Mutational analysis of a nanobody against a molybdopterin converting factor subunit

The target was the small subunit of molybdopterin converting factor from Actinomycetes.

Target sequence: MAEPGPVSGPRVVVVTLRYYAAARAAAGVDSEKVELPAPATVADALAVGVHRHGDVLERVLRRCSYLLGEVAVHTAATAVTDGDAIDVLPPFAGG

Starting nanobody, numbered sequentially along the chain: DVQLVESGGGLVQPGGSLRLSCAASESISSIHYLAWYRQGPGEQRELVAVIFKIGLTLYADSVKGRFTISRDNAKNMVYLLMSNLRPEDTAVYYCNRGRLPPWGQGTQVTVSS

The two are predicted to dock like this:
Amino acid sequence: MAEPGPVSGPRVVVVTLRYYAAARAAAGVDSEKVELPAPATVADALAVGVHRHGDVLERVLRRCSYLLGEVAVHTAATAVTDGDAIDVLPPFAGG
Amino acid sequence: DVQLVESGGGLVQPGGSLRLSCAASESISSIHYLAWYRQGPGEQRELVAVIFKIGLTLYADSVKGRFTISRDNAKNMVYLLMSNLRPEDTAVYYCNRGRLPPWGQGTQVTVSS
Repeated sequence: MAEPGPVSGPRVVVVTLRYYAAARAAAGVDSEKVELPAPATVADALAVGVHRHGDVLERVLRRCSYLLGEVAVHTAATAVTDGDAIDVLPPFAGG
Repeated sequence: DVQLVESGGGLVQPGGSLRLSCAASESISSIHYLAWYRQGPGEQRELVAVIFKIGLTLYADSVKGRFTISRDNAKNMVYLLMSNLRPEDTAVYYCNRGRLPPWGQGTQVTVSS
């Protein structure tokens, strides 16, 4: 149940970035966890990835689509919650 | 660290335009993430737009197509060009390197007839 539990100070959410194809090559890892101060968005998580892996990942992200769970992400400002996974999907061949 | 100072806010009628500026105290050319956030009355601070180091931009759905973020590395400036403003865009706008303190004073945008 949704409920008005105890209010606490700043919260941290942990999300997993999962990298595919050219994004995996650019990141050098298959996946990684990122910690973010709540409230957080897909864009915030991608920012941590770019900070860690640099311009090569940023360049790949220009053409990527994303899933949050199994749902397509249409805006990077989409909220994330603790335990979410974001799939980073470069375009399929050609392009 | 890098100090970011927002300016360019004001009172504007619905449908109007404004350009916000964010002046950095040192070079932004190597900064991977610069963003505009906003906080309306009684609301939480929310992401508006992001620009990454080599030019990738991302926007909140509520502003997509109306707002444009850009950066000028030579001038150490980040801009937010806001068009077709609505009363719902009324907020204090903040420039930041990723939701982390310290936050600047922000710049007030008020959209009212």

All structures and outcomes described here were computed predictions, and none was measured in a laboratory.

1. The first variant carried glycine in place of Ile54, a binder CDR2 residue that lay against target Asp55, Glu58 and Arg59 and made backbone hydrogen bonds to Glu58 and Arg62. Grafting this mutation onto the starting nanobody loosened its predicted grip, and the starting sequence remained the working design. The variant could not be placed reliably on the target. Glycine probably both removed packing surface and made the loop more flexible.

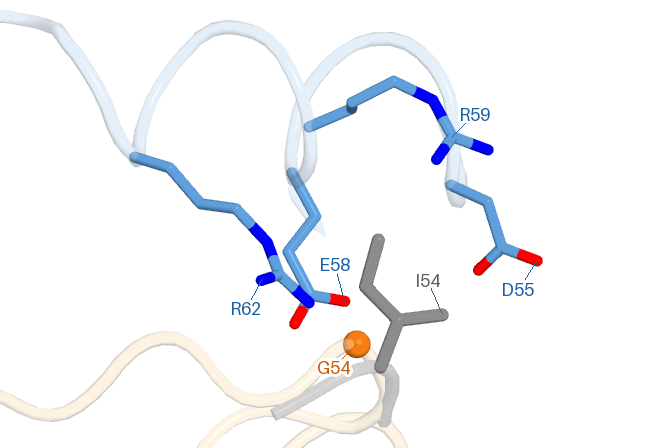
Glycine in place of binder Ile54 near target Asp55, Glu58, Arg59 and Arg62, with the old residue gray, the new one orange and target residues blue. In every panel, a dashed line is a polar contact in that particular model; only those that persist from model to model count as bonds in the text.

2. Asparagine in place of Ile54 put an amide where the binder's hydrocarbon side chain had met target Asp55, Glu58 and Arg59. Introducing it greatly decreased predicted affinity, and isoleucine was retained. No dependable binding geometry emerged. Although these target residues are charged, their side chains have nonpolar stems, which a small polar group may have covered poorly.

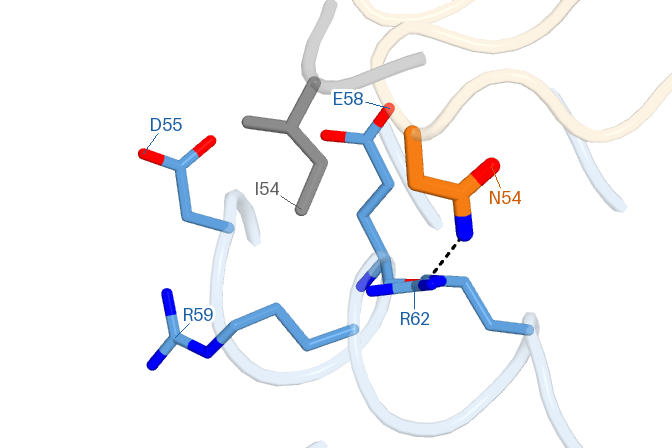
Asparagine in place of binder Ile54, with target Asp55, Glu58, Arg59 and Arg62.

3. In CDR1, threonine in place of Tyr33 removed a side chain that hydrogen-bonded to target Asp44 and rested on Ala47. Incorporating it was predicted to leave affinity about the same, and the working design kept tyrosine. Threonine still touched Ala47 but made no bond to Asp44, suggesting that this bond contributed little overall.

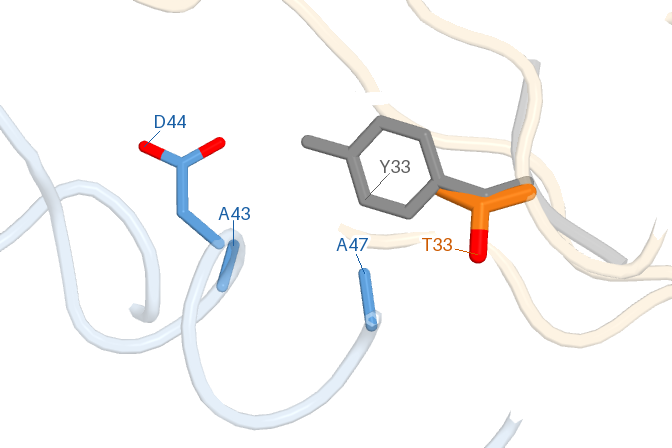
Threonine in place of binder Tyr33, with target Ala43, Asp44 and Ala47.

4. Aspartate in place of Ile54 brought a negative charge to the binder position that contacted target Asp55, Glu58 and Arg59. The computed verdict was a severely impaired binder, and the mutation was discarded. Its contacts could not be assigned with confidence, but a carboxylate would plausibly have been repelled by Asp55 and Glu58, besides giving up the nonpolar contact.

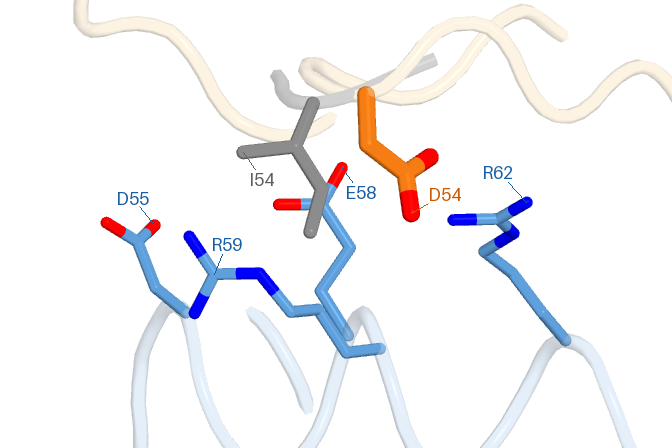
Aspartate in place of binder Ile54, with target Asp55, Glu58, Arg59 and Arg62.

5. Histidine in place of Ile54 substituted a polar ring for the binder side chain lying along target Asp55, Glu58 and Arg59. Grafting it onto the working design weakened the modelled grip, so isoleucine stayed. The variant's position on the target was uncertain. A flat imidazole may have followed this helical surface less well than a branched aliphatic group.

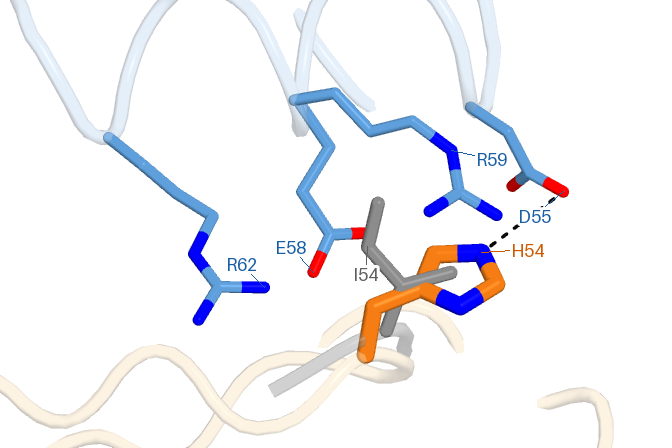
Histidine in place of binder Ile54, with target Asp55, Glu58, Arg59 and Arg62.

6. Tyrosine in place of Leu58 enlarged a CDR2 residue that touched target Ala76. Introducing it increased predicted affinity, and the variant became the working design. Tyrosine kept the Ala76 contact, reached target Leu46 and hydrogen-bonded to target Tyr66, while binder Asp61 lost its backbone hydrogen bond to target Thr75. The longer ring and its hydroxyl apparently engaged a surface beyond leucine's reach, outweighing that loss.

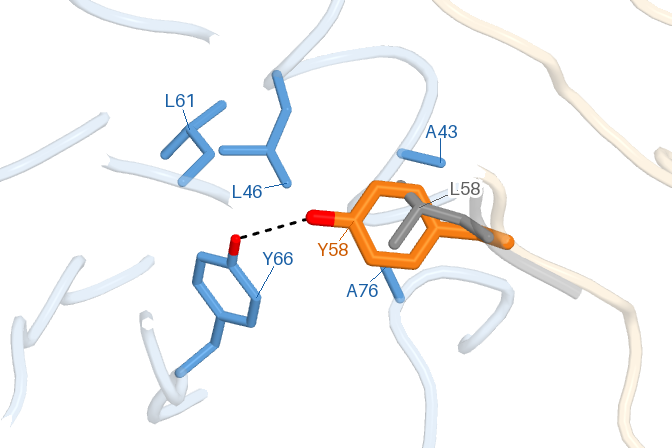
Tyrosine in place of binder Leu58, with target Ala43, Leu46, Leu61, Tyr66 and Ala76.

7. Tryptophan in place of Ile54 put a large aromatic group where the binder met target Asp55, Glu58 and Arg59. Incorporating it was predicted to reduce affinity sharply, and it was not kept. No reliable arrangement of the complex was obtained. Hydrophobicity alone seemed insufficient here, perhaps because the indole was too bulky to fit while the loop held its backbone hydrogen bonds.

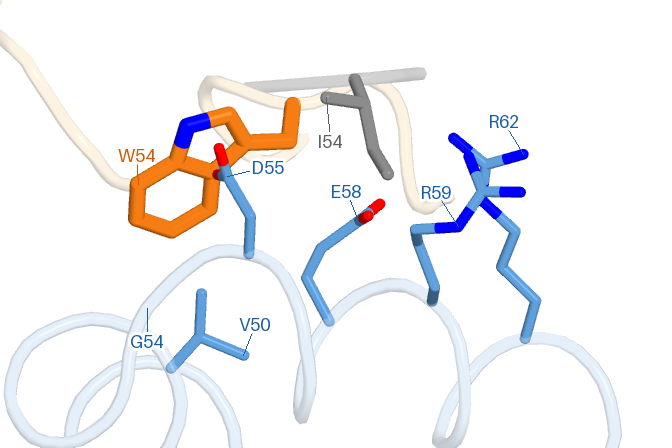
Tryptophan in place of binder Ile54, with target Val50, Gly54, Asp55, Glu58, Arg59 and Arg62.

8. Histidine in place of Lys53 altered a CDR2 residue that lay against target Asp55, formed a salt bridge with it and made a backbone hydrogen bond to Glu58. The prediction was of a much poorer binder, and lysine was retained. The new contacts were uncertain. Histidine is shorter and mostly uncharged at neutral pH, so it probably could not sustain the salt bridge.

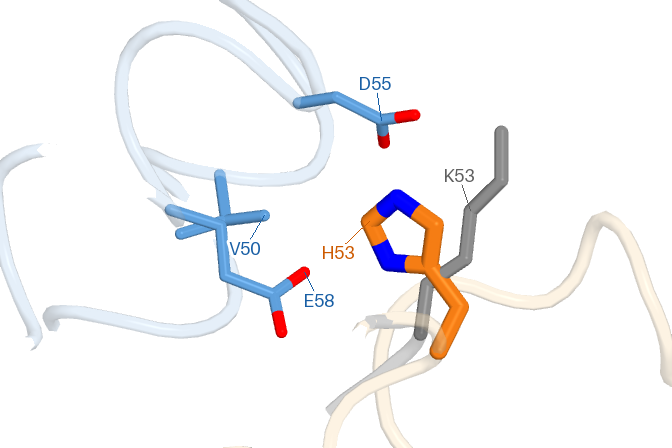
Histidine in place of binder Lys53, laid onto the earlier design's pose, with target Val50, Asp55 and Glu58.

9. Asparagine in place of Gly55 added a side chain to a binder residue whose backbone hydrogen-bonded to target Glu58. Grafting it onto the working design greatly loosened the predicted grip, and glycine stayed. The variant had no trustworthy placement on the target. This part of CDR2 may have needed glycine's conformational freedom, or may have approached the helix too closely to admit a side chain.

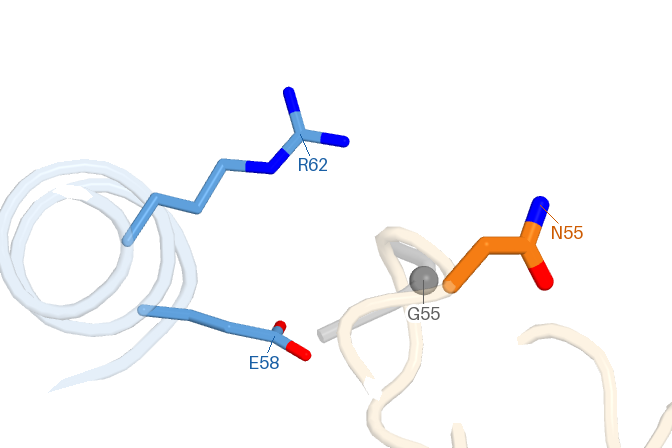
Asparagine in place of binder Gly55, with target Glu58 and Arg62.

10. Leucine in place of Ile54 moved the branch point of the binder side chain resting on target Asp55, Glu58 and Arg59. Introducing it increased predicted affinity, and it was carried forward. Leucine touched the same residues and preserved the backbone hydrogen bonds to target Glu58 and Arg62, so the contacts did not explain the gain. Branching farther from the backbone may have eased the loop's fit.

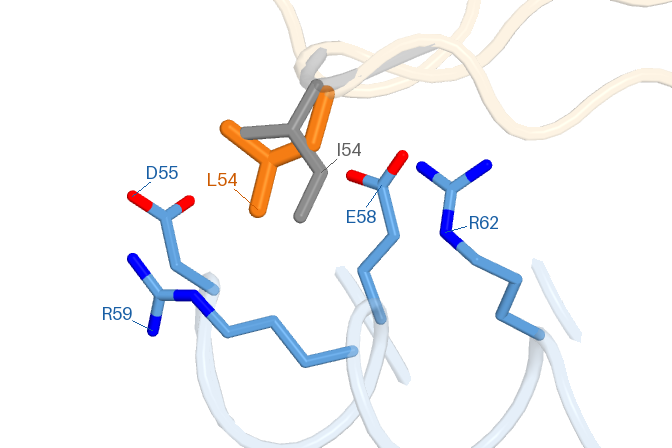
Leucine in place of binder Ile54, with target Asp55, Glu58, Arg59 and Arg62.

11. In CDR3, asparagine in place of Arg99 shortened a residue that contacted target Pro37, Pro39, Ala40 and Asp44, hydrogen-bonded to the Pro39 backbone and formed a salt bridge with Asp44. Incorporating it was predicted to boost affinity, and it joined the working design. Asparagine hydrogen-bonded to the backbones of Pro37 and Pro39 and still touched Asp44, while binder Asp61 gained contact with target His74. A compact amide matched to this loop's backbone was apparently worth more than a flexible side chain's salt bridge.

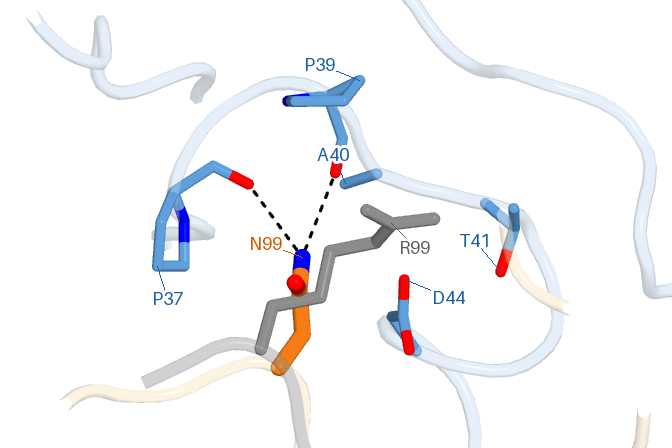
Asparagine in place of binder Arg99, with target Pro37, Pro39, Ala40, Thr41 and Asp44.

12. Asparagine in place of Leu54 changed the binder residue that covered target Asp55, Glu58 and Arg59 and bonded through its backbone to Glu58 and Arg62. The computed verdict was a greatly weakened binder, and leucine remained. The complex could not be modelled with confidence. Because asparagine resembles leucine in shape, the result pointed to a need for nonpolar character as well as suitable branching.

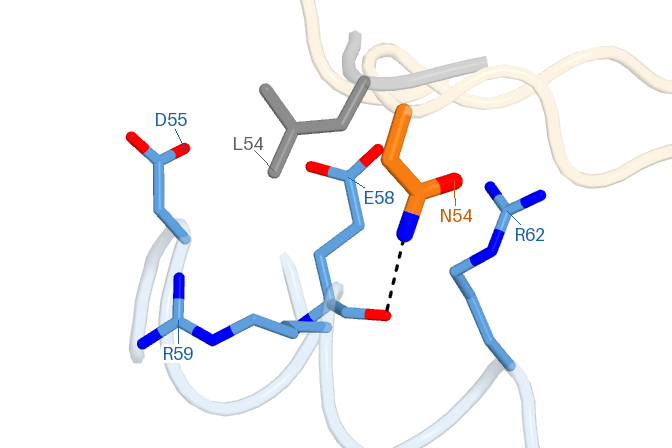
Asparagine in place of binder Leu54, with target Asp55, Glu58, Arg59 and Arg62.

13. Asparagine in place of Tyr33 removed a binder ring that by then lay against target Ala43, Asp44 and Ala47, its hydroxyl bonded to Asp44. Grafting it onto the working design left the predicted grip essentially unchanged, and tyrosine was kept. Like threonine, asparagine touched only Ala47, again suggesting that the ring and its hydrogen bond were dispensable.

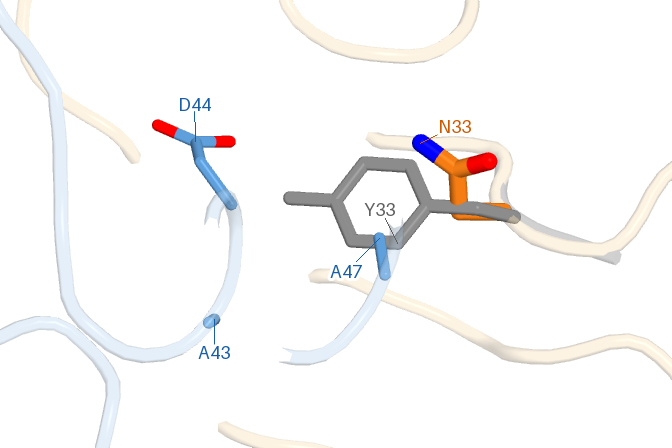
Asparagine in place of binder Tyr33, with target Ala43, Asp44 and Ala47.

14. Tyrosine in place of Asn99 replaced the binder amide that bonded to the backbones of target Pro37 and Pro39 and touched Asp44. Introducing it decreased predicted affinity, so asparagine stayed. The ring contacted target Leu36, Pro37, Asp44 and Val48, but the hydrogen bonds disappeared, as did the contact between binder Asp61 and target His74. Broader packing seemingly did not compensate for the lost polar pairing.

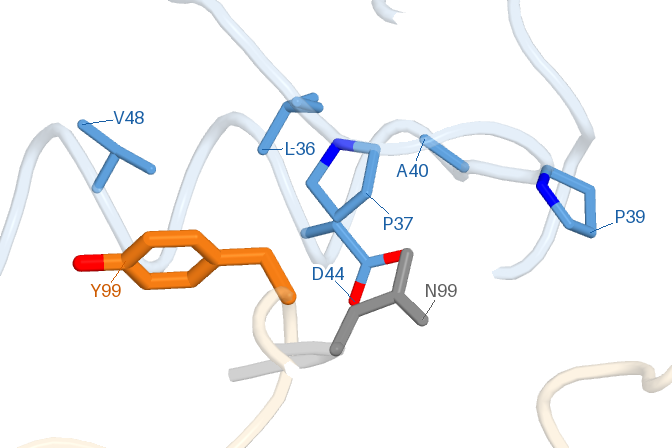
Tyrosine in place of binder Asn99, with target Leu36, Pro37, Pro39, Ala40, Asp44 and Val48.

15. Leucine in place of Phe52 removed a CDR2 ring seated against target Leu46, Ala47, Val50 and Glu58. Incorporating it was predicted to reduce affinity markedly, and phenylalanine was retained. Leucine reached only Glu58. Binder Leu56 also lost its packing and backbone hydrogen bond with that glutamate, and binder Tyr58 lost its packing against target Tyr66. The ring probably both covered a hydrophobic patch and positioned the surrounding loop.

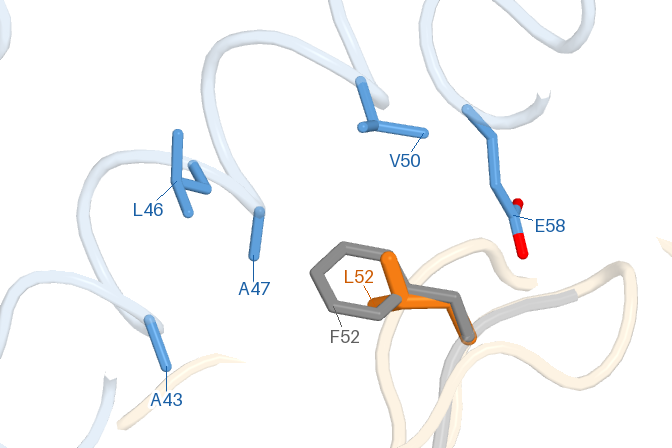
Leucine in place of binder Phe52, with target Ala43, Leu46, Ala47, Val50 and Glu58.

16. Isoleucine in place of Leu56 reshaped a binder residue that contacted target Glu58, Leu61 and Arg62 and made a backbone hydrogen bond to Glu58. The modelled verdict was an impaired binder, and leucine stayed. Isoleucine touched the same residues, but neither it nor binder Gly55 hydrogen-bonded to Glu58. Binder His32 also parted from target His51, and binder Asp61 from target His74. Branching next to the backbone may have distorted the loop.

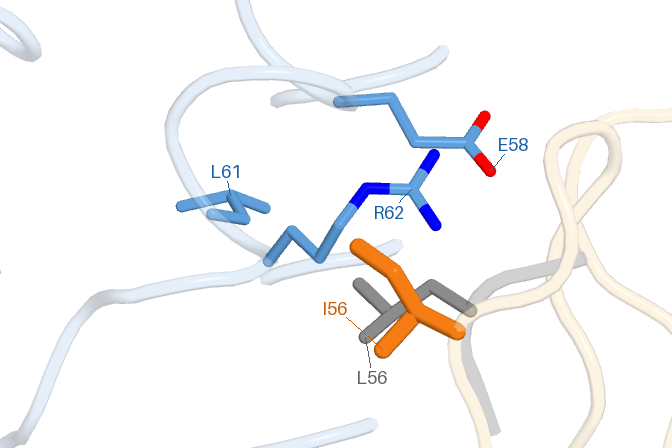
Isoleucine in place of binder Leu56, with target Glu58, Leu61 and Arg62.

17. Methionine in place of Val50 lengthened a binder CDR2 residue that only grazed target Ala43. Grafting it onto the working design improved the predicted grip, and it was adopted. Methionine settled against target Ala43 and Ala47, and binder Tyr58 also reached Ala43. Binder Phe52, Tyr58 and Asp61 lost packing against target Leu46, Tyr66 and His74, respectively. The flexible side chain probably filled space above the small alanines well enough to offset these losses.

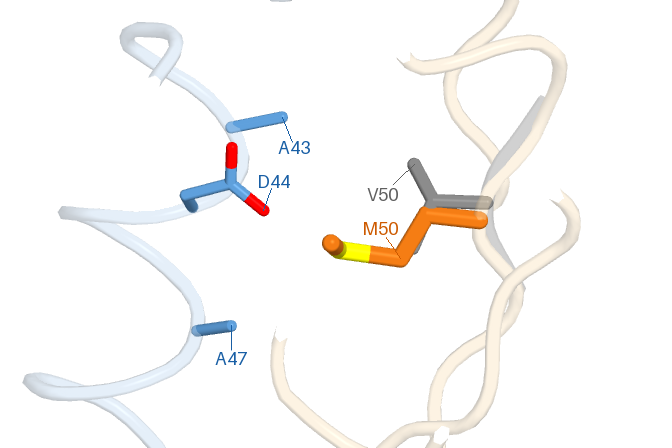
Methionine in place of binder Val50, with target Ala43, Asp44 and Ala47.

The best design overall combined methionine in place of Val50, leucine in place of Ile54, tyrosine in place of Leu58 and asparagine in place of Arg99. It was predicted to bind far better than the starting nanobody, and its interface was modelled with confidence.

Final sequence: DVQLVESGGGLVQPGGSLRLSCAASESISSIHYLAWYRQGPGEQRELVAMIFKLGLTYYADSVKGRFTISRDNAKNMVYLLMSNLRPEDTAVYYCNRGNLPPWGQGTQVTVSS

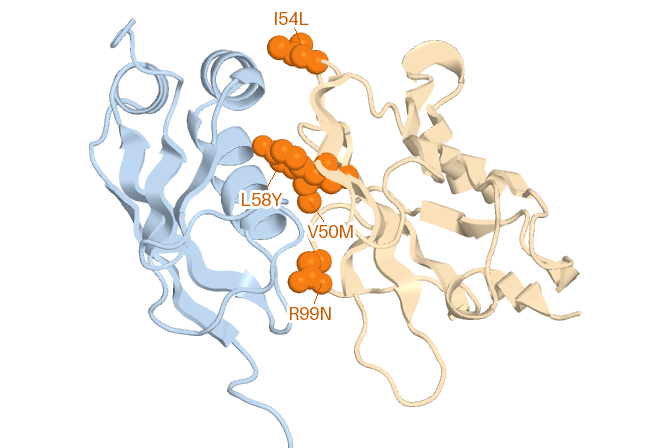
The final complex, with the target pale blue, the binder pale orange and side chains that differ from the start shown as orange spheres.

The predictions favored an interface carried mainly by CDR2. Against the target helix bearing Ala43, Leu46, Ala47 and Val50, they preferred substantial, largely nonpolar binder side chains: a flexible methionine at 50, an aromatic phenylalanine at 52, and a tyrosine at 58 able to hydrogen-bond to target Tyr66. Along the target stretch from Asp55 to Arg62, they favored a positively charged lysine at binder position 53, leucines at 54 and 56, and glycine at 55, all making backbone hydrogen bonds to target Glu58. In CDR3, they preferred a short amide at 99 that paired with the target's backbone, whereas CDR1 position 33 tolerated smaller polar residues.

The predictions disfavored glycine and polar, acidic or bulky aromatic residues at binder position 54, as well as histidine at 53, asparagine at 55 and loss of the ring at 52. They also argued against mutations that kept or extended packing at the expense of backbone hydrogen bonds, as isoleucine did at 56 and tyrosine at 99.